Q: The target is a Sphingobacterium protein containing an Activator of Hsp90 ATPase homologue 1/2-like C-terminal domain, and the binder is a nanobody, numbered sequentially.

Target: MKNQLEARIIVEASIEQVWEVWTKAAYIKIWNVPFPGWHCPTVVNEVKTSGVFDFRMEKKDGSEGFNYKGKYTLVVPFERIEILQDDHRRSVILFKKKGDSVEVIEQFEQEEHTELTLQKDFCQAVLNKFKACVENNLK

Starting nanobody: DVQLQESGGGLVQAGGSLRLSCAASGSISDFNSVGWWRQAPGKEREFVARISYWRLKSLADSVKGRFTISIDSAENTLALQMNRLKPEDTAVYYCFARSGGEYWGQGTQVTVSS

Predicted starting complex, target first:
């Protein structure tokens, strides 16, 4: 991947719990929305090689929105997801067991003409919400 | 499939202002990235401004503080407000959108006279 950025998090949960929260639409709607005033009204997520995904993000007041969509070029359950977005940017998500925890690593091509720090901080904020979502779901 | 059409170009004196608009055949709020590029004679097309994921705005250093990019959801248009125009802003301005593919408008001429 050219101009690769990376974010990572340690999630105190089993790989099965991490995978479920990463892949299930109901959870994606919770964690994949890091900004107040936004929501994710619809999720299509076919988590398999050659499967497609389409997450609709909208402001709660309906004034703006966008779709995050693309296809999975490789899915190895509990280990690895490879993505080709509709804008041709690639990313890889790695799930590595670390004792009783899982390290989730997201490696992605930068979006041109957007500040690198902004892109990295945004991805880290999403991973932080993901971690909270997984760990709160254990309760 | 996607049609983009620019308007609002023209001749203006240095220091003046112009507002460009881009109409889209589909809902402009459905694109992952929308923006403006420009091309001066004999030069390569260069980035001007973009609105992307979460509607984060980016502008080229050469236009920061002078240009503003916005989406008008009610009119389904992408706008570029250009203030304090300089002769070096003279170019054909292209609307650009990305979602699954890359789409370009036909361009609108902006000429800034000294």
């Amino acid at each position: 991947m050219k101009n690769q950025l990376e974010a990572r998090i340690i999630v105190e949960a089993s790989i099965e719990q991490v995978w479920e929260v990463w892949t299930k639409a109901a959870y994606i709607k919770i964690w994949n929305v890091p900004f107040p005033g936004w929501h994710c009204p619809t999720v299509v997520n076919e988590v398999k090689t050659s499967g497609v995904f389409d997450f609709r993000m909208e402001k709660k007041d309906g004034s703006e929105g966008f779709n995050y969509k693309g296809k999975y070029t490789l899915v190895v359950p509990f280990e690895r997801i490879e993505i080709l977005q509709d804008d041709h940017r690639r990313s890889v998500i790695l799930f590595k067991k670390k004792g009783d925890s899982v390290e989730v690593i997201e490696q992605f091509e930068q979006e041109e003409h957007t500040e690198l720090t902004l892109q990295k901080d945004f991805c880290q904020a999403v991973l932080n919400k993901f971690k909270a979502c997984v760990e709160n779901n254990l309760k | 499939d996607v049609q983009l059409q620019e308007s609002g170009g023209g001749l203006v004196q240095a220091g003046g202002s112009l507002r460009l608009s881009c109409a889209a055949s589909g809902s402009i709020s459905d694109f992952n990235s929308v923006g403006w590029w420009r091309q001066a004679p004999g030069k390569e097309r260069e980035f001007v401004a973009r609105i992307s994921y979460w509607r984060l705005k980016s502008l080229a250093d050469s236009v920061k503080g002078r240009f503003t990019i916005s989406i008008d959801s009610a009119e389904n248009t992408l706008a570029l407000q250009m203030n304090r125009l300089k002769p070096e802003d003279t170019a054909v301005y292209y609307c650009f959108a990305r979602s699954g593919g890359e789409y370009w408008g036909q361009g609108t001429q902006v000429t800034v006279s000294s």

How does it sit?

A: Structures and outcomes here are all computed, not measured. In CDR2, W54 nestles among the target's P34, M57, F66 and F122, while Y53 meets target Y68 and L56 meets target L118. The binder's R50 forms a salt bridge with target E111, and D30 in CDR1 forms one with target R56. Each round is compared with the parent sequence, the best design so far.

Q: Should S52E+Y53L+W54M be avoided?

A: Yes, predicted binding drops sharply. These CDR2 swaps remove the rings lying against the target's Y68, F66 and F122, and add an acid near its E111. Either could hurt, but the variant cannot be placed reliably.

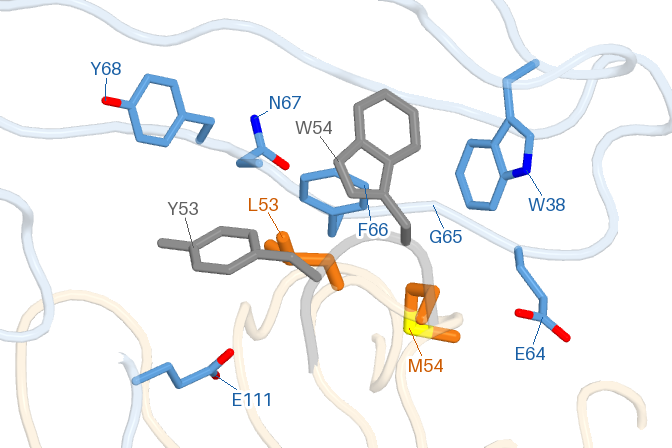
W54M and Y53L are overlaid on the earlier pose near target F66, Y68 and E111, with old side chains gray, new ones orange and target residues blue. Throughout, dashed lines are the polar contacts of just the one model drawn; only those that persist from model to model count as bonds in the text.

Q: Could S29E+L56G cost the binder some grip?

A: Yes, the predicted grip loosens. S29 in CDR1 only grazes target G65 and F66, whereas L56 rests on target L118. Losing that hydrophobic side chain is a plausible cause, though the new pose is uncertain.

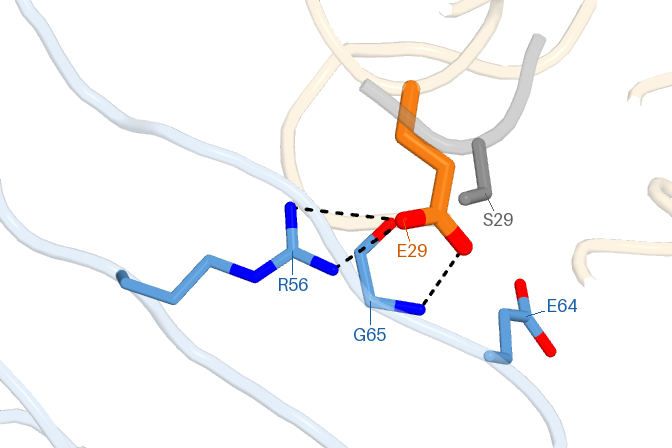
S29E is shown near target R56, E64 and G65.

Q: Does S52N+G101R bind less well than the parent sequence?

A: Yes, less well in the prediction. S52 brushes target E111 and T114, and G101 in CDR3 has no steady partner. Both grow larger, but no dependable pose emerges to explain the loss.

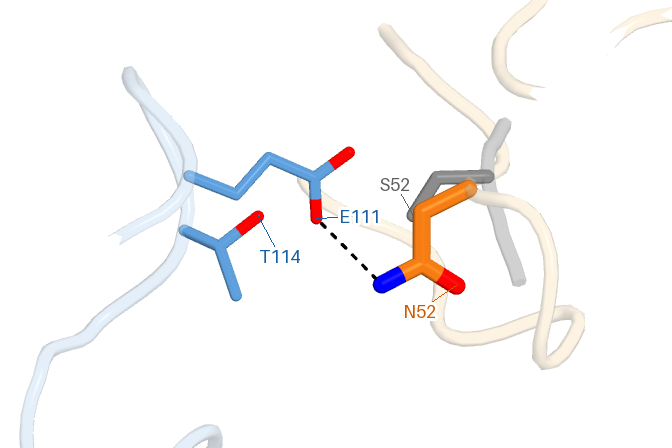
S52N is shown beside target E111 and T114.

Q: Hypothetically, would Y53G make binding worse or better?

A: Much worse, by prediction, with no trustworthy pose. Glycine removes the ring that meets target Y68 and makes CDR2 more flexible, so this position probably needs a side chain.

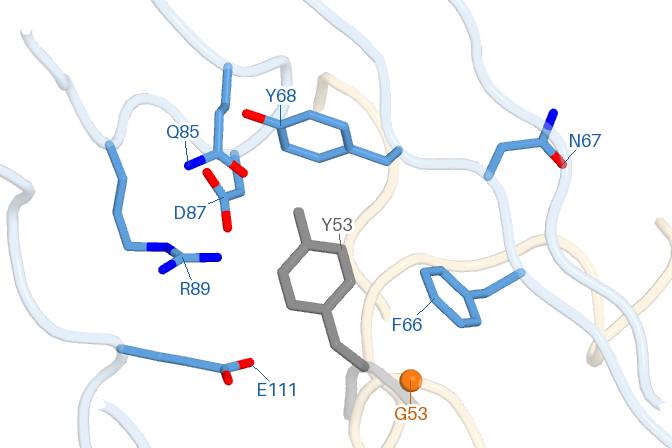
Y53G is overlaid on the earlier pose near target F66, Y68 and E111.

Q: Which way does affinity move with S33N+W54L+R98S?

A: Steeply downward, as computed. S33 in CDR1 skims target E111, W54 fills the hydrophobic patch around target F66, and R98 in CDR3 leans on target D87. Leucine may cover that patch poorly, but three swaps and an unsettled pose leave the cause open.

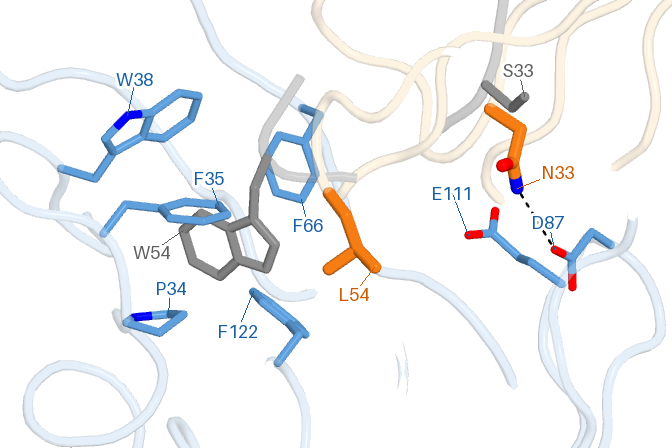
W54L and S33N are shown near target F66, F122 and E111.

Q: Should S29Y+R98G be avoided?

A: Yes, modelled binding falls. A bulky ring replaces serine near target G65, and the positive side chain beside target D87 disappears. Either might matter, and the variant's placement is unreliable.

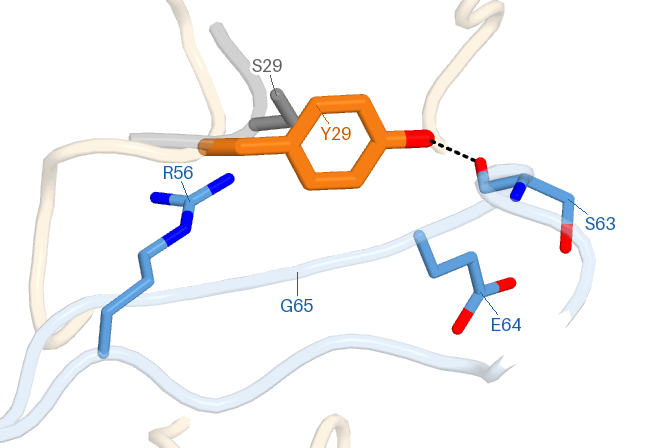
S29Y is shown near target R56, E64 and G65.

Q: Could D30N weaken the grip?

A: No, the predicted grip tightens greatly, and D30N enters the parent sequence. The salt bridge to target R56 becomes a hydrogen bond, and framework S73 loses its bond to the backbone of target S63. These contacts don't explain the gain, but a neutral amide evidently suits this spot better than an acid.

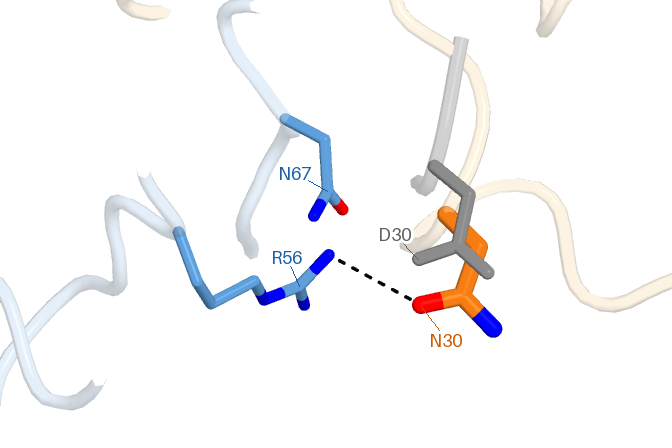
D30N is shown beside target R56 and N67.

Q: Does Y53F+S58K+E102G bind less well than the new parent sequence?

A: Yes, far less well in the model, with no settled pose. Y53, now against target F66, loses its hydroxyl. The swaps also replace S58 in CDR2, which hydrogen-bonds to the backbone of target H113, and E102 in CDR3, which bonds to target H88. Any of these losses could contribute.

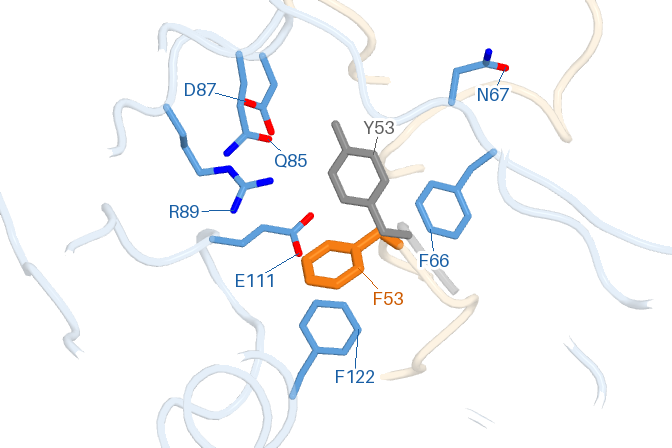
Y53F is shown near target F66, R89 and E111.

Q: Would R50K+Y53T+W54F make binding worse or better?

A: Better, by prediction, and all three are kept. The pose shifts. K50 retains the salt bridge to target E111, and T53 trades ring contact with target F66 for side-chain and backbone hydrogen bonds to E111. F54 covers fewer residues than tryptophan but sits among the target's aromatic F66, Y68 and F122. Binder S29 gains a bond to target R56, and framework W37 meets target H113. Pairing polar with polar and ring with ring may help, though no single swap can take the credit.

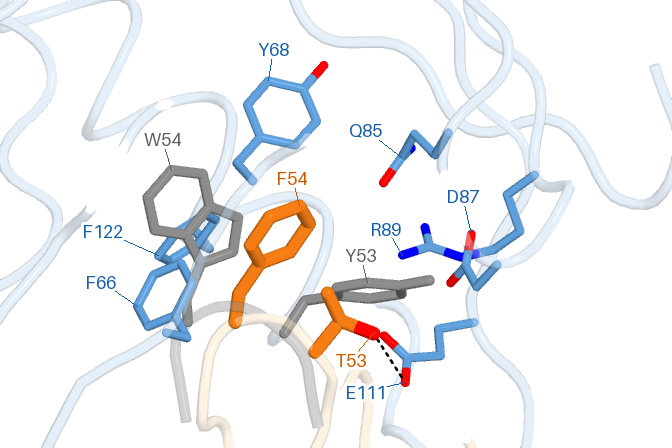
W54F and Y53T are shown near target F66, Y68, E111 and F122, with the old binder laid onto the new pose.

Q: Where does affinity go with S29T+T53W+F54Y?

A: Far downward, in the prediction. T29 keeps only the backbone bond to target R56. W53 reaches target F66 and F122 but loses the backbone bond to E111, while Y54 leaves target Y68 for F35, W38 and M57. Binder L56 loses target F35 and T114, so the larger rings may displace a good fit.

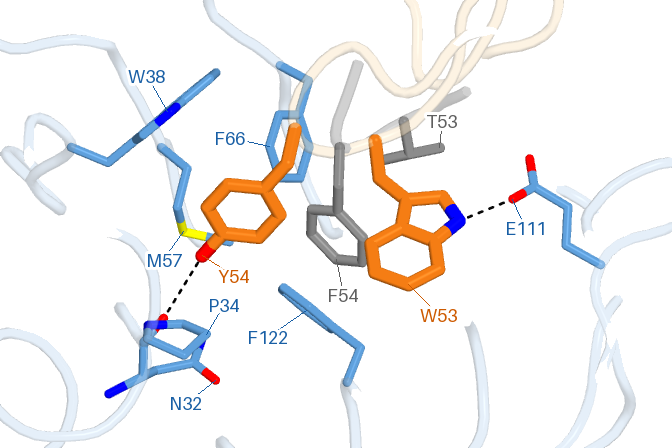
F54Y and T53W are shown near target W38, F66 and F122, with the old binder laid onto the new pose.

Q: Should K57I+S58L be avoided?

A: Yes, expected binding falls sharply. In CDR2, K57 lies at the fringe of target E115 and L118, and S58 now hydrogen-bonds to E115. Two greasy side chains probably suit that acid poorly, though the variant has no credible pose.

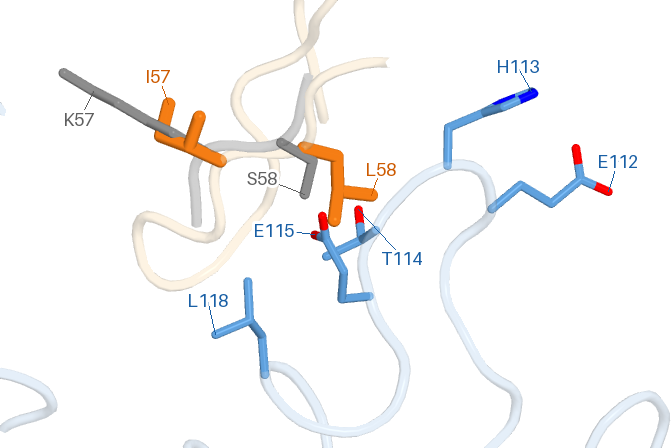
S58L and K57I are overlaid on the earlier pose near target H113, E115 and L118.

Q: Could K50R+S52G+L56I cost some grip?

A: Yes, the modelled grip loosens greatly. R50 gains a bond to target T114 but lacks the salt bridge to E111, and G52 only skims E111. I56 keeps target L118 and F122 but loses F35, T114 and Q119, suggesting that leucine's shape fits better. The swaps' separate effects are unknown.

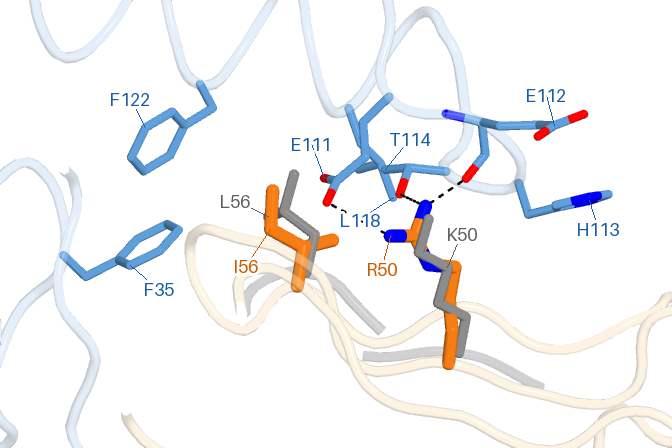
K50R and L56I are shown near target E111, L118 and F122.

Q: Does S52T bind less well than the parent sequence?

A: Yes, far less well, as computed. Threonine presses against target E111 and T114, which serine only brushes. New bonds form elsewhere, including binder T53 to target R89, but the binder's S29 backbone and N30 lose their bonds to target R56, and L56 leaves target T114. One extra methyl may be enough to disturb the seating.

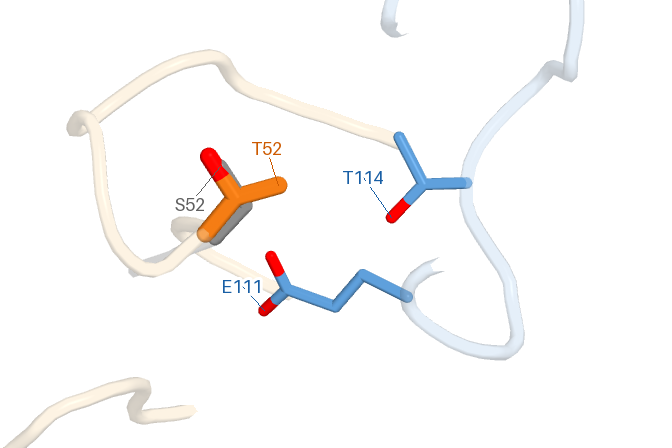
S52T is shown beside target E111 and T114.

Q: Would F31M+S52G+K57P make binding worse or better?

A: Much worse, the prediction says. M31 in CDR1 gains only a faint touch on target G65 and F66, G52 grazes target E111, and P57 has no steady contact. The pose shifts: CDR1 bonds to the backbone of target G65 and N67, while S29 loses target R56 and W37 loses target H113. Glycine and proline may reshape CDR2.

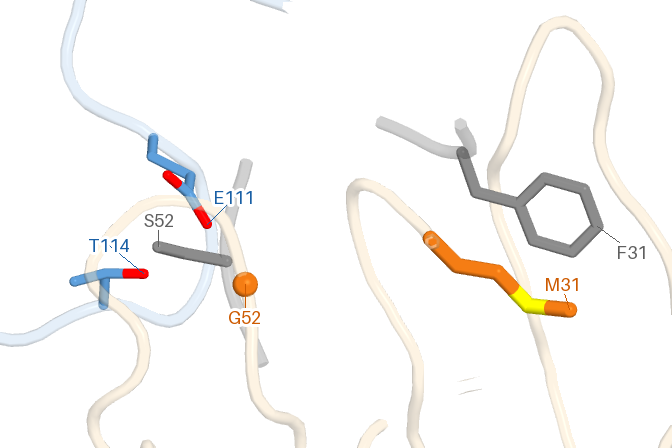
S52G and F31M are shown, with target E111 and T114.

Q: Which way does affinity move with S29D+L59F?

A: Upward, by prediction, and both are kept. D29 turns serine's hydrogen bonds with target R56 into a salt bridge, lies against target G65 and F66, and pairs backbones with target N67. Binder N30 releases R56, while N32 and T53 gain bonds to target D87 and R89, respectively. In CDR2, L59 only grazes target E115 and F59 has no steady contact, so D29 is the likelier contributor, though it is never tried alone.

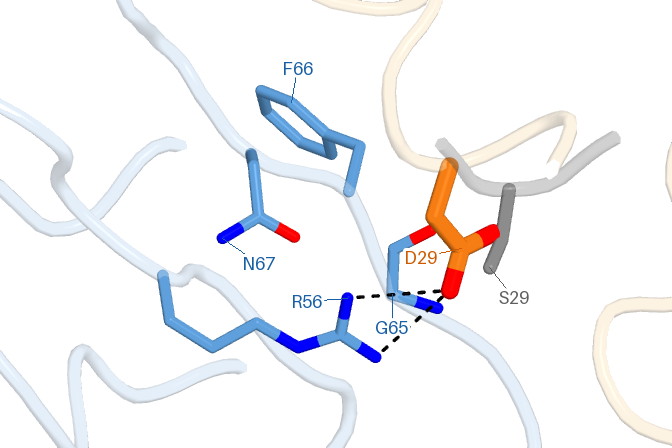
S29D is shown with target R56, G65, F66 and N67.

Q: Should S58Q be avoided?

A: Yes, predicted binding drops steeply. Glutamine spreads over target H113, T114 and E115, and bonds to E115's backbone instead of its side chain. Binder L56 loses target T114, so the longer residue may crowd this loop despite touching more of it.

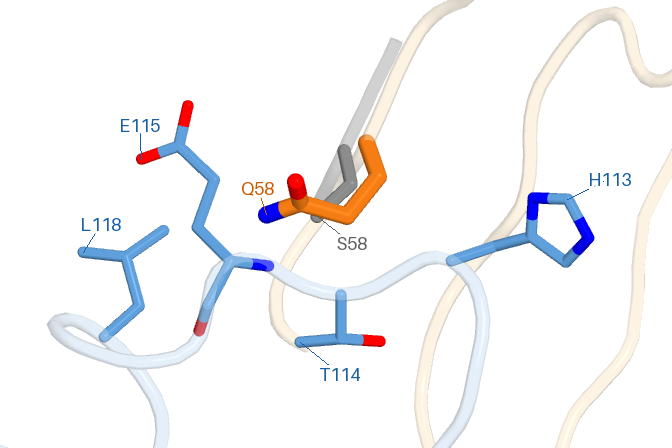
S58Q is shown near target H113, T114 and E115.

Q: Which design comes out best?

A: The one carrying S29D+D30N+R50K+Y53T+W54F+L59F. It is predicted to bind far better than the start, with a confidently modelled interface.

Final nanobody: DVQLQESGGGLVQAGGSLRLSCAASGSIDNFNSVGWWRQAPGKEREFVAKISTFRLKSFADSVKGRFTISIDSAENTLALQMNRLKPEDTAVYYCFARSGGEYWGQGTQVTVSS

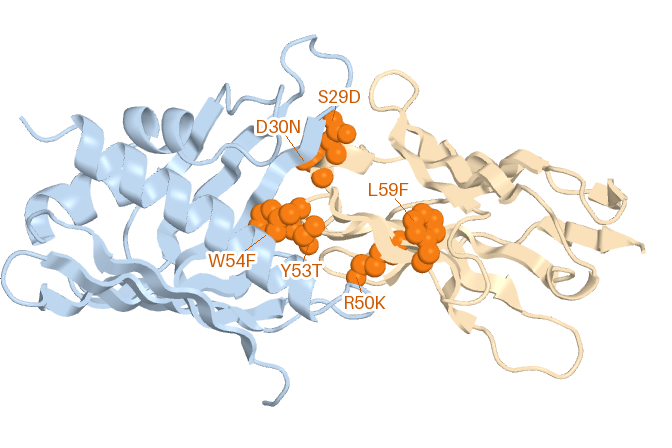
The final complex shows the target in pale blue and the binder in pale orange, with side chains that differ from the start as orange spheres.

Q: What does this target want from a binder?

A: The predictions favor a hydrophobic center with polar anchors around it. The binder's F54 meets target F66, Y68 and F122, and L56 covers target F35, L118 and F122. Lysine at 50 and a small hydroxyl side chain at 53 engage target E111, while framework W37 and F47 rest on target H113. In CDR1, aspartate at 29 pairs with target R56, next to a neutral asparagine at 30. In CDR3, R98 lies against target D87.

The predictions also favor keeping serine at 52 and 58, beside the target's E111 to E115 loop, since every variant altering either fares worse. Single swaps argue against threonine at 52, glutamine at 58 and glycine at 53. The case against non-aromatic residues at 54, or replacing L56, is weaker because it rests on combined swaps.